User: The target is a nucleotide pyrophosphohydrolase from Halobacteria, and the binder is an antibody Fv.

Target: MDEQDRVAAFVAEHGLETDLAYRVLDLESEVGEVAKEVATSTDYGEDPDATAIATDEVGDALFALLALADAADIDADAALDESLAKYESRIESSGDAGSGQQRPGRRRRIRM

Starting design: VH: QVQLVQSGAEVKKPGASVKVSCKASGYNFTTGLMHWVRQAPGQGLEWVGWILPKKGRTFYAQKFRGRVTMTRDTSISTAYMELSRLRSDDTAVYYCARYQMRGGRIEGQYWGRGTLVTVSS VL: QAVLTQPPSVSGAPGQRVTISCTGSSSNDVKLGGFHWYQQLPGTAPKLLIYGDNIRLSGVPDRFSGSKSGTSASLAITGLQAEDEADYYCQSWDLRTIGSVFGGGTQLTVL

Co-folded model of the target and the binder:
Amino acid sequence: MDEQDRVAAFVAEHGLETDLAYRVLDLESEVGEVAKEVATSTDYGEDPDATAIATDEVGDALFALLALADAADIDADAALDESLAKYESRIESSGDAGSGQQRPGRRRRIRM
Amino acid sequence: QVQLVQSGAEVKKPGASVKVSCKASGYNFTTGLMHWVRQAPGQGLEWVGWILPKKGRTFYAQKFRGRVTMTRDTSISTAYMELSRLRSDDTAVYYCARYQMRGGRIEGQYWGRGTLVTVSS
Amino acid sequence: QAVLTQPPSVSGAPGQRVTISCTGSSSNDVKLGGFHWYQQLPGTAPKLLIYGDNIRLSGVPDRFSGSKSGTSASLAITGLQAEDEADYYCQSWDLRTIGSVFGGGTQLTVL
Repeated sequence: MDEQDRVAAFVAEHGLETDLAYRVLDLESEVGEVAKEVATSTDYGEDPDATAIATDEVGDALFALLALADAADIDADAALDESLAKYESRIESSGDAGSGQQRPGRRRRIRM
Repeated sequence: QVQLVQSGAEVKKPGASVKVSCKASGYNFTTGLMHWVRQAPGQGLEWVGWILPKKGRTFYAQKFRGRVTMTRDTSISTAYMELSRLRSDDTAVYYCARYQMRGGRIEGQYWGRGTLVTVSS
Repeated sequence: QAVLTQPPSVSGAPGQRVTISCTGSSSNDVKLGGFHWYQQLPGTAPKLLIYGDNIRLSGVPDRFSGSKSGTSASLAITGLQAEDEADYYCQSWDLRTIGSVFGGGTQLTVL
């Protein structure tokens, strides 16, 4: 069973269905909790090497995203595949000699 | 007023298949999981699987994988469980069941009256 | 694969307290959800008494209570009455798959 199916089954088992707008807001909230954890664990930037993120905060964000995908009738695996193909194409395009894109600092041509 | 009305008793020979129906009324059939549970005579409860009626997704107990198929018809609010390659130890009462839910809280549970499936050699 | 183990039988006299245990035997890779408790009278479908380890359904007498410690759950019945004579099942589920599992059941006899 894929992870989206697990989340959909959990939502159905516990009667947690809600509208799509709430799923978007819930995801934003859970991602915000992860960001807050980075801020507090690093003492607001004073100790960037002390970054810590709790497993349950990542789990909450993942749950929210998969619940959103299922409510929107989007296959999360297929959506990820599409994004990976897009990123791979972007990497190949950035490697082309004709990109012309200048990069700050000591940037070089990407895949050219 | 939630009701789960199951099909009548069946007598089958080993090797045959049986399809049990469970017609739901009094709630939105597409919400929540429909569970199937069986109980052999004088034995305990055994979970068979669930179906998510909205999308027809299923998950089966390992013991029944390859022999059980759960389907539904949302237009008549009916769930189905088909068990194939029957053998004598499949003789049991087969129940459909679901929770009565409100906001992640269980307020009750609804069971069909059960369907006796007898497999006699 | 999760397994829930219950004693086959327990007994008590009217007015006494009895407990029924439910012990999860699972690998480190299996996580169980909340424990549910069912009462089954002869010839009837099971009736849910307690869900989520310790939450009683409306209409269930408060002499029924549930608790959990680690992978073990317990149903306690105080003030035992003749009508409590029944079979009792625990149930939980695998959080990975939202698949369910029942214990083998416990026959309660009221002496």

How does this design sit on the target?

Model: Every structure and outcome here comes from computational prediction, with nothing measured in a lab. H: and L: mark the binder's heavy and light chains, each numbered sequentially, and target residues have no prefix.

The antibody covers the target's N-terminal helix. H:H35 hydrogen-bonds to E13, surrounded by H:L33, H:Y99 and L:I98. H:W50 and H:F59 rest against M1, while H:M101 and L:W93 meet H14. H:R57 forms a salt bridge with D5, as does H:K55 with D70. Each trial is compared with the baseline, the best design so far.

User: What does H:G32R + H:L33K do?

Model: In CDR-H1, H:G32 grazes A12 and E17, and H:L33 lies against A12 and E13. The pair is strongly disfavored by the calculation and is dropped. No reliable pose emerges, so the new contacts are unknown. Lysine may fit poorly in leucine's nonpolar niche, but either edit could be responsible.

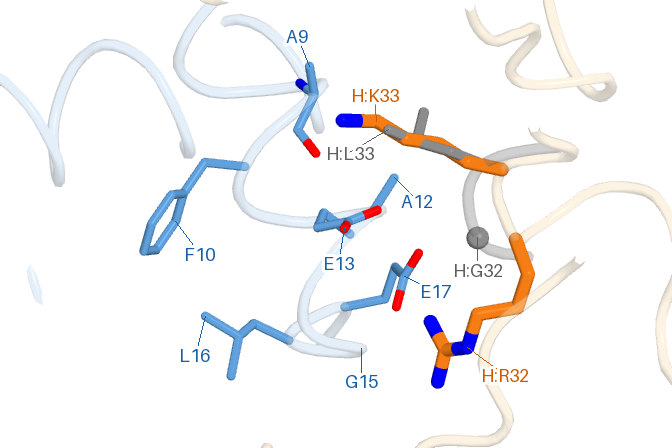
H:G32R + H:L33K overlaid on the earlier pose near A12, E13 and E17, with old side chains gray, new ones orange and target residues blue. Dashes in these pictures mark polar contacts in a single prediction; the text follows the consensus of the predictions, so the two can differ.

User: What about L:W93L?

Model: This CDR-L3 tryptophan leans on H14. Predicted affinity rises, and the variant becomes the baseline. Leucine contacts E13 instead, while L:I98 leaves E13 and reaches R6. Backbone hydrogen bonds appear from H:G32 to E17 and from L:L95 to R6. The smaller side chain may let the loops settle more closely around the helix.

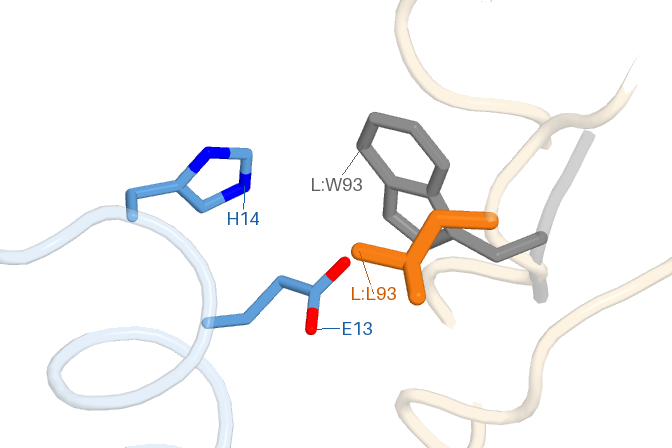
L:W93L beside target E13 and H14.

User: And H:R57K + H:Y99N?

Model: H:R57 in CDR-H2 pairs with D5, and H:Y99 in CDR-H3 now both touches and hydrogen-bonds to E13. Together the edits are predicted to strengthen binding, so both carry forward. Lysine keeps the salt bridge, asparagine hydrogen-bonds to the side chain and backbone of E13, and L:I98 regains its E13 contact. A compact amide may suit that glutamate better than a ring, though this trial cannot separate the edits.

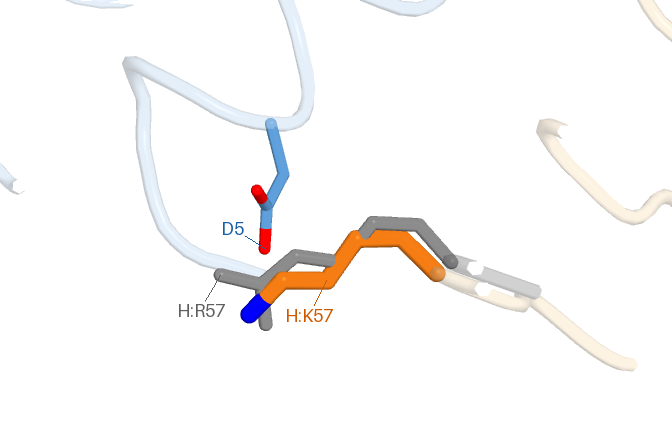
H:R57K beside target D5.

User: What happens with the reversal L:L93W?

Model: L:L93 sits against E13. Restoring tryptophan is computed to be unfavorable, so leucine stays. The ring returns to H14 and gives up the E13 contact. Leucine is thus preferred in both backgrounds, probably because it fits the space beside E13.

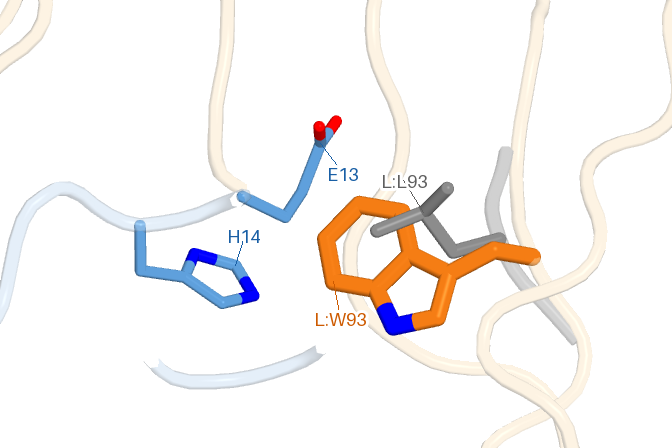
L:L93W with target E13 and H14.

User: How does H:G104Y + L:R96Y fare?

Model: H:G104 in CDR-H3 just brushes H14, and L:R96 in CDR-L3 makes a backbone hydrogen bond to R6. Predicted affinity falls sharply, and the baseline stands. L:Y96 keeps that bond and H:Y104 skims L16, but the bond from H:G32 to E17 disappears. These modest changes hardly explain so large a drop. The heavy loop may need glycine's flexibility, or losing arginine's charge may matter.

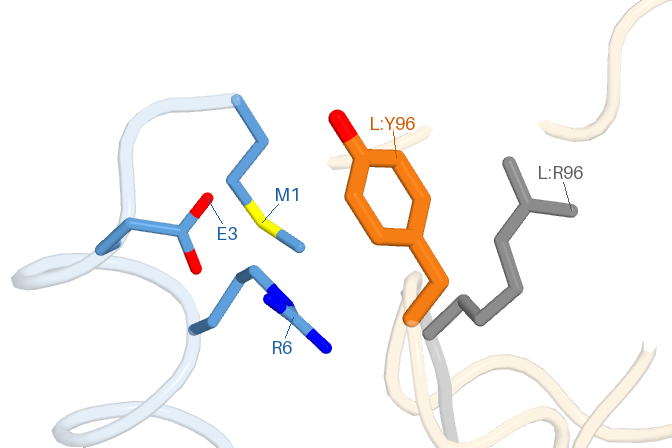
L:R96Y near target M1, E3 and R6.

User: What about H:M101V?

Model: This CDR-H3 methionine covers H14 and G15. Predicted affinity holds about level, so methionine remains. Valine covers the same residues, and backbone hydrogen bonds form from H:G103 to G15 and from H:G104 to H14. Either nonpolar side chain seems adequate, and extra bonds need not bring a net gain.

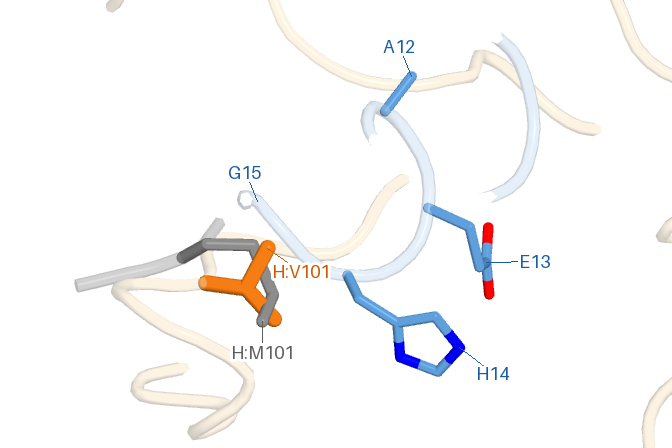
H:M101V near target H14 and G15.

User: What comes of L:D53N + L:S100W?

Model: Neither L:D53 in CDR-L2 nor L:S100 in CDR-L3 has a lasting target contact. The pair is favored by the calculation and joins the baseline. L:W100 hydrogen-bonds to E13, L:N53 still makes no steady contact, and H:G32 loses its bond to E17. The indole NH plausibly reaches a carboxylate that serine cannot, although removing a negative charge facing an acidic target could also contribute.

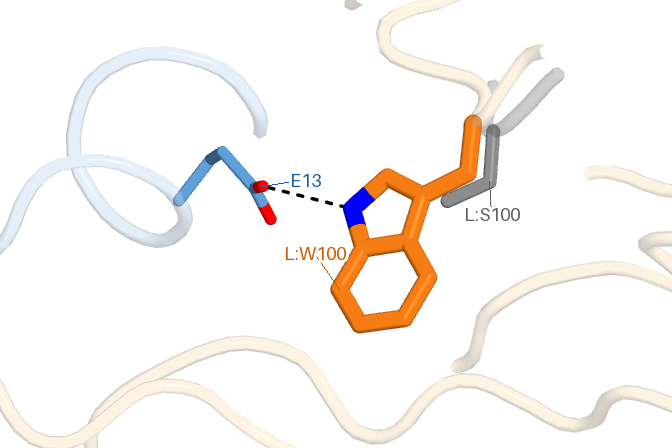
L:S100W beside target E13.

User: And H:L52M + H:K55N?

Model: In CDR-H2, H:L52 lightly touches A8 and A12, while H:K55 forms salt bridges with D70 and D73. The calculation shows little difference, and neither edit is kept. Methionine nestles against A8, A9 and A12, but asparagine loses the bridges. Meanwhile H:K54 pairs with D70, and H:G32 regains its bond to E17. Gains and losses may cancel.

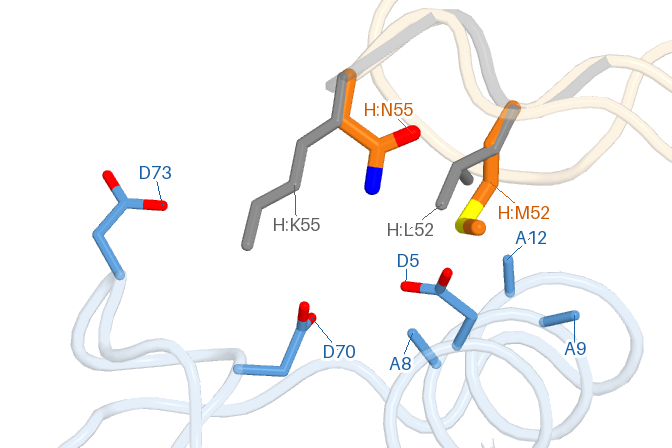
H:L52M + H:K55N near target A8, A9, A12, D70 and D73.

User: What does H:L33Y + L:W100F do?

Model: H:L33 fits against A9, A12 and E13, and L:W100 hydrogen-bonds to E13. This pair is expected to hurt badly and is discarded. The prediction yields no dependable pose. Tyrosine may crowd the helix, and phenylalanine lacks tryptophan's hydrogen-bond donor, so either could account for the loss.

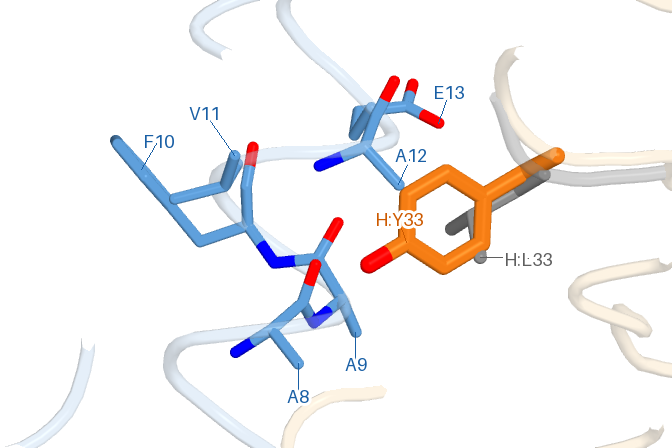
H:L33Y overlaid on the earlier pose near target A9, A12 and E13.

User: What about H:K57R on its own?

Model: H:K57 lies against D5 in a salt bridge. The edit is computed to be roughly neutral, so lysine stays. Arginine makes the same contacts, suggesting that either positive side chain serves. It also points to H:Y99N as the likelier source of the gain from H:R57K + H:Y99N.

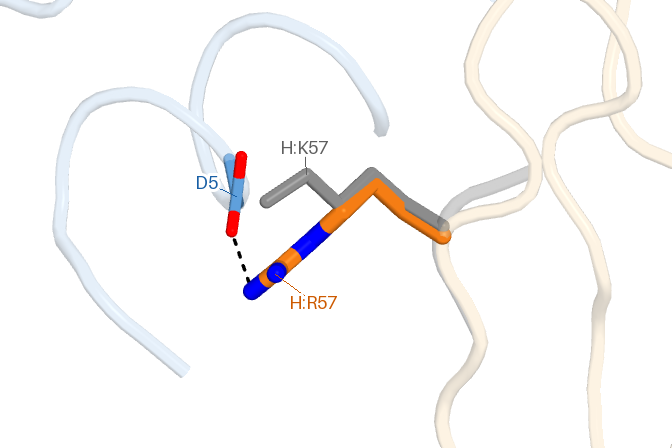
H:K57R beside target D5.

User: And L:G34D?

Model: This CDR-L1 glycine has no consistent contact with the target. Predicted affinity hardly moves, and the baseline is unchanged. Aspartate finds no partner either, although L:L93 picks up F10. The position probably lies outside the working interface.

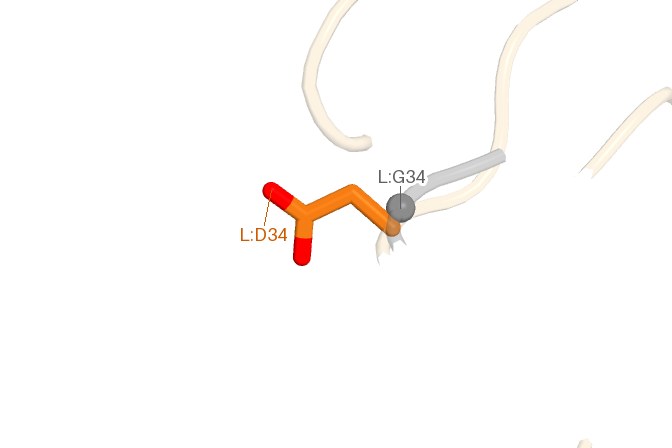
L:G34D, with no target residue close enough to draw.

User: How does H:G32L + H:N99K turn out?

Model: H:G32 grazes A12 and E17, and H:N99 hydrogen-bonds to E13. The pair is expected neither to help nor to hurt, and is not adopted. Lysine lies against E13 in a salt bridge, while leucine only brushes A12 and G15. H:T31 gains contact with E17, H:L52 and the H:L33 backbone engage A12, and L:L95 loses F10.

E13 apparently accepts a charged partner as well as an amide. Since H:G32 can give way to something larger here, suspicion for the loss with H:G32R + H:L33K shifts toward H:L33K, without clearing the arginine.

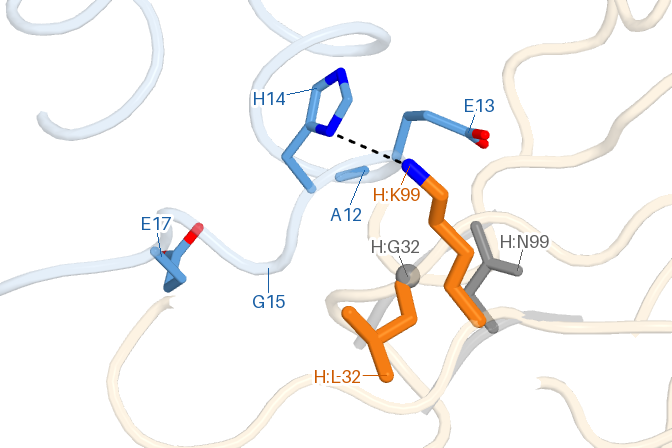
H:G32L + H:N99K near target A12, E13, G15 and E17.

User: What about H:K57Y + L:T97L?

Model: H:K57 pairs with D5, and L:T97 in CDR-L3 scarcely reaches M1. The edits are predicted to weaken binding greatly, so both are rejected. There is no trustworthy pose to inspect. Tyrosine cannot supply the charge that lysine and arginine offer D5, which is a plausible cause, but L:T97L may share the blame.

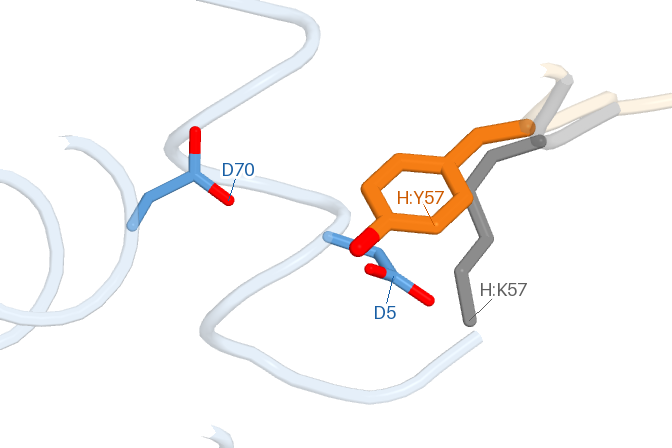
H:K57Y overlaid on the earlier pose near target D5 and D70.

User: What does L:R96Q do?

Model: In this baseline, L:R96 has only glancing contact with M1 and R6. The calculation has no clear preference, and arginine is retained. Glutamine skims the same residues, so the charge seems dispensable. The loss with H:G104Y + L:R96Y therefore more likely reflects tyrosine's bulk or the missing glycine.

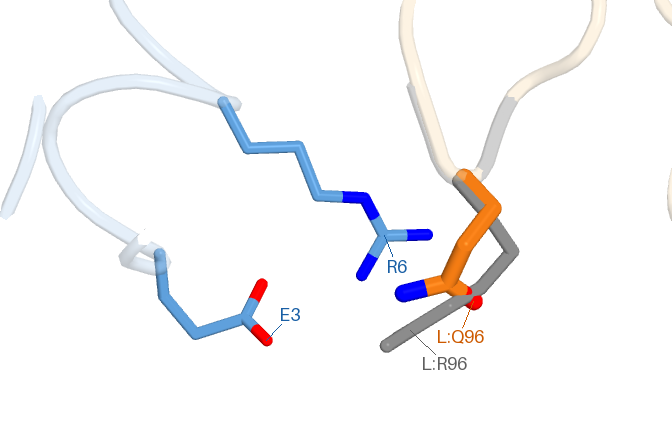
L:R96Q near target E3 and R6.

User: And H:Q100L?

Model: H:Q100 is in CDR-H3 but makes no sustained target contact. Predicted affinity stays about the same, and glutamine remains. Leucine does not engage the target either, which probably explains the indifference.

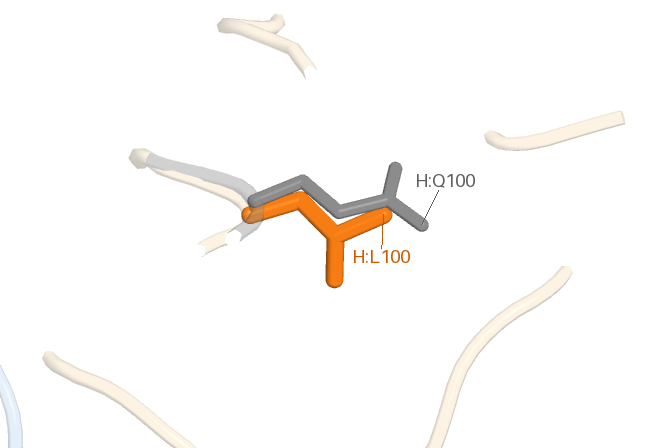
H:Q100L, with no target residue near enough to show.

User: Which design is best overall?

Model: It carries H:R57K + H:Y99N + L:D53N + L:W93L + L:S100W. The calculation strongly favors it over the start, and its interface is predicted with confidence.

Final design: VH: QVQLVQSGAEVKKPGASVKVSCKASGYNFTTGLMHWVRQAPGQGLEWVGWILPKKGKTFYAQKFRGRVTMTRDTSISTAYMELSRLRSDDTAVYYCARNQMRGGRIEGQYWGRGTLVTVSS VL: QAVLTQPPSVSGAPGQRVTISCTGSSSNDVKLGGFHWYQQLPGTAPKLLIYGNNIRLSGVPDRFSGSKSGTSASLAITGLQAEDEADYYCQSLDLRTIGWVFGGGTQLTVL

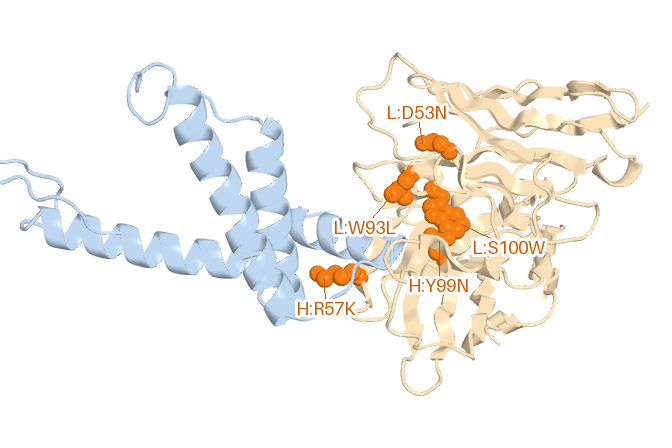
The whole final complex, with the target pale blue, the binder pale orange and side chains that differ from the start as orange spheres.

User: What does this target want from a binder?

Model: The predictions favor hydrogen-bond donors around E13, here H:H35, H:N99 and L:W100, flanked by the aliphatic side chains of H:L33, L:L93 and L:I98. They also favor lysine or arginine at H:57, facing D5.

In the best model, aromatic H:W50 and H:F59 cover M1, the L:L95 backbone bonds to R6, and L:Y51 bonds to H14, though no trial varies these positions. Methionine or valine at H:101 serves against H14 and G15. H:K55 pairs with D70 and D73, but appears replaceable when other contacts compensate.

The predictions argue against tryptophan at L:93. With less certainty, because the edits come in pairs, they also discourage a charged or aromatic residue at H:33, losing the donor at L:100, removing the charge at H:57, and putting a bulky residue in place of H:G104.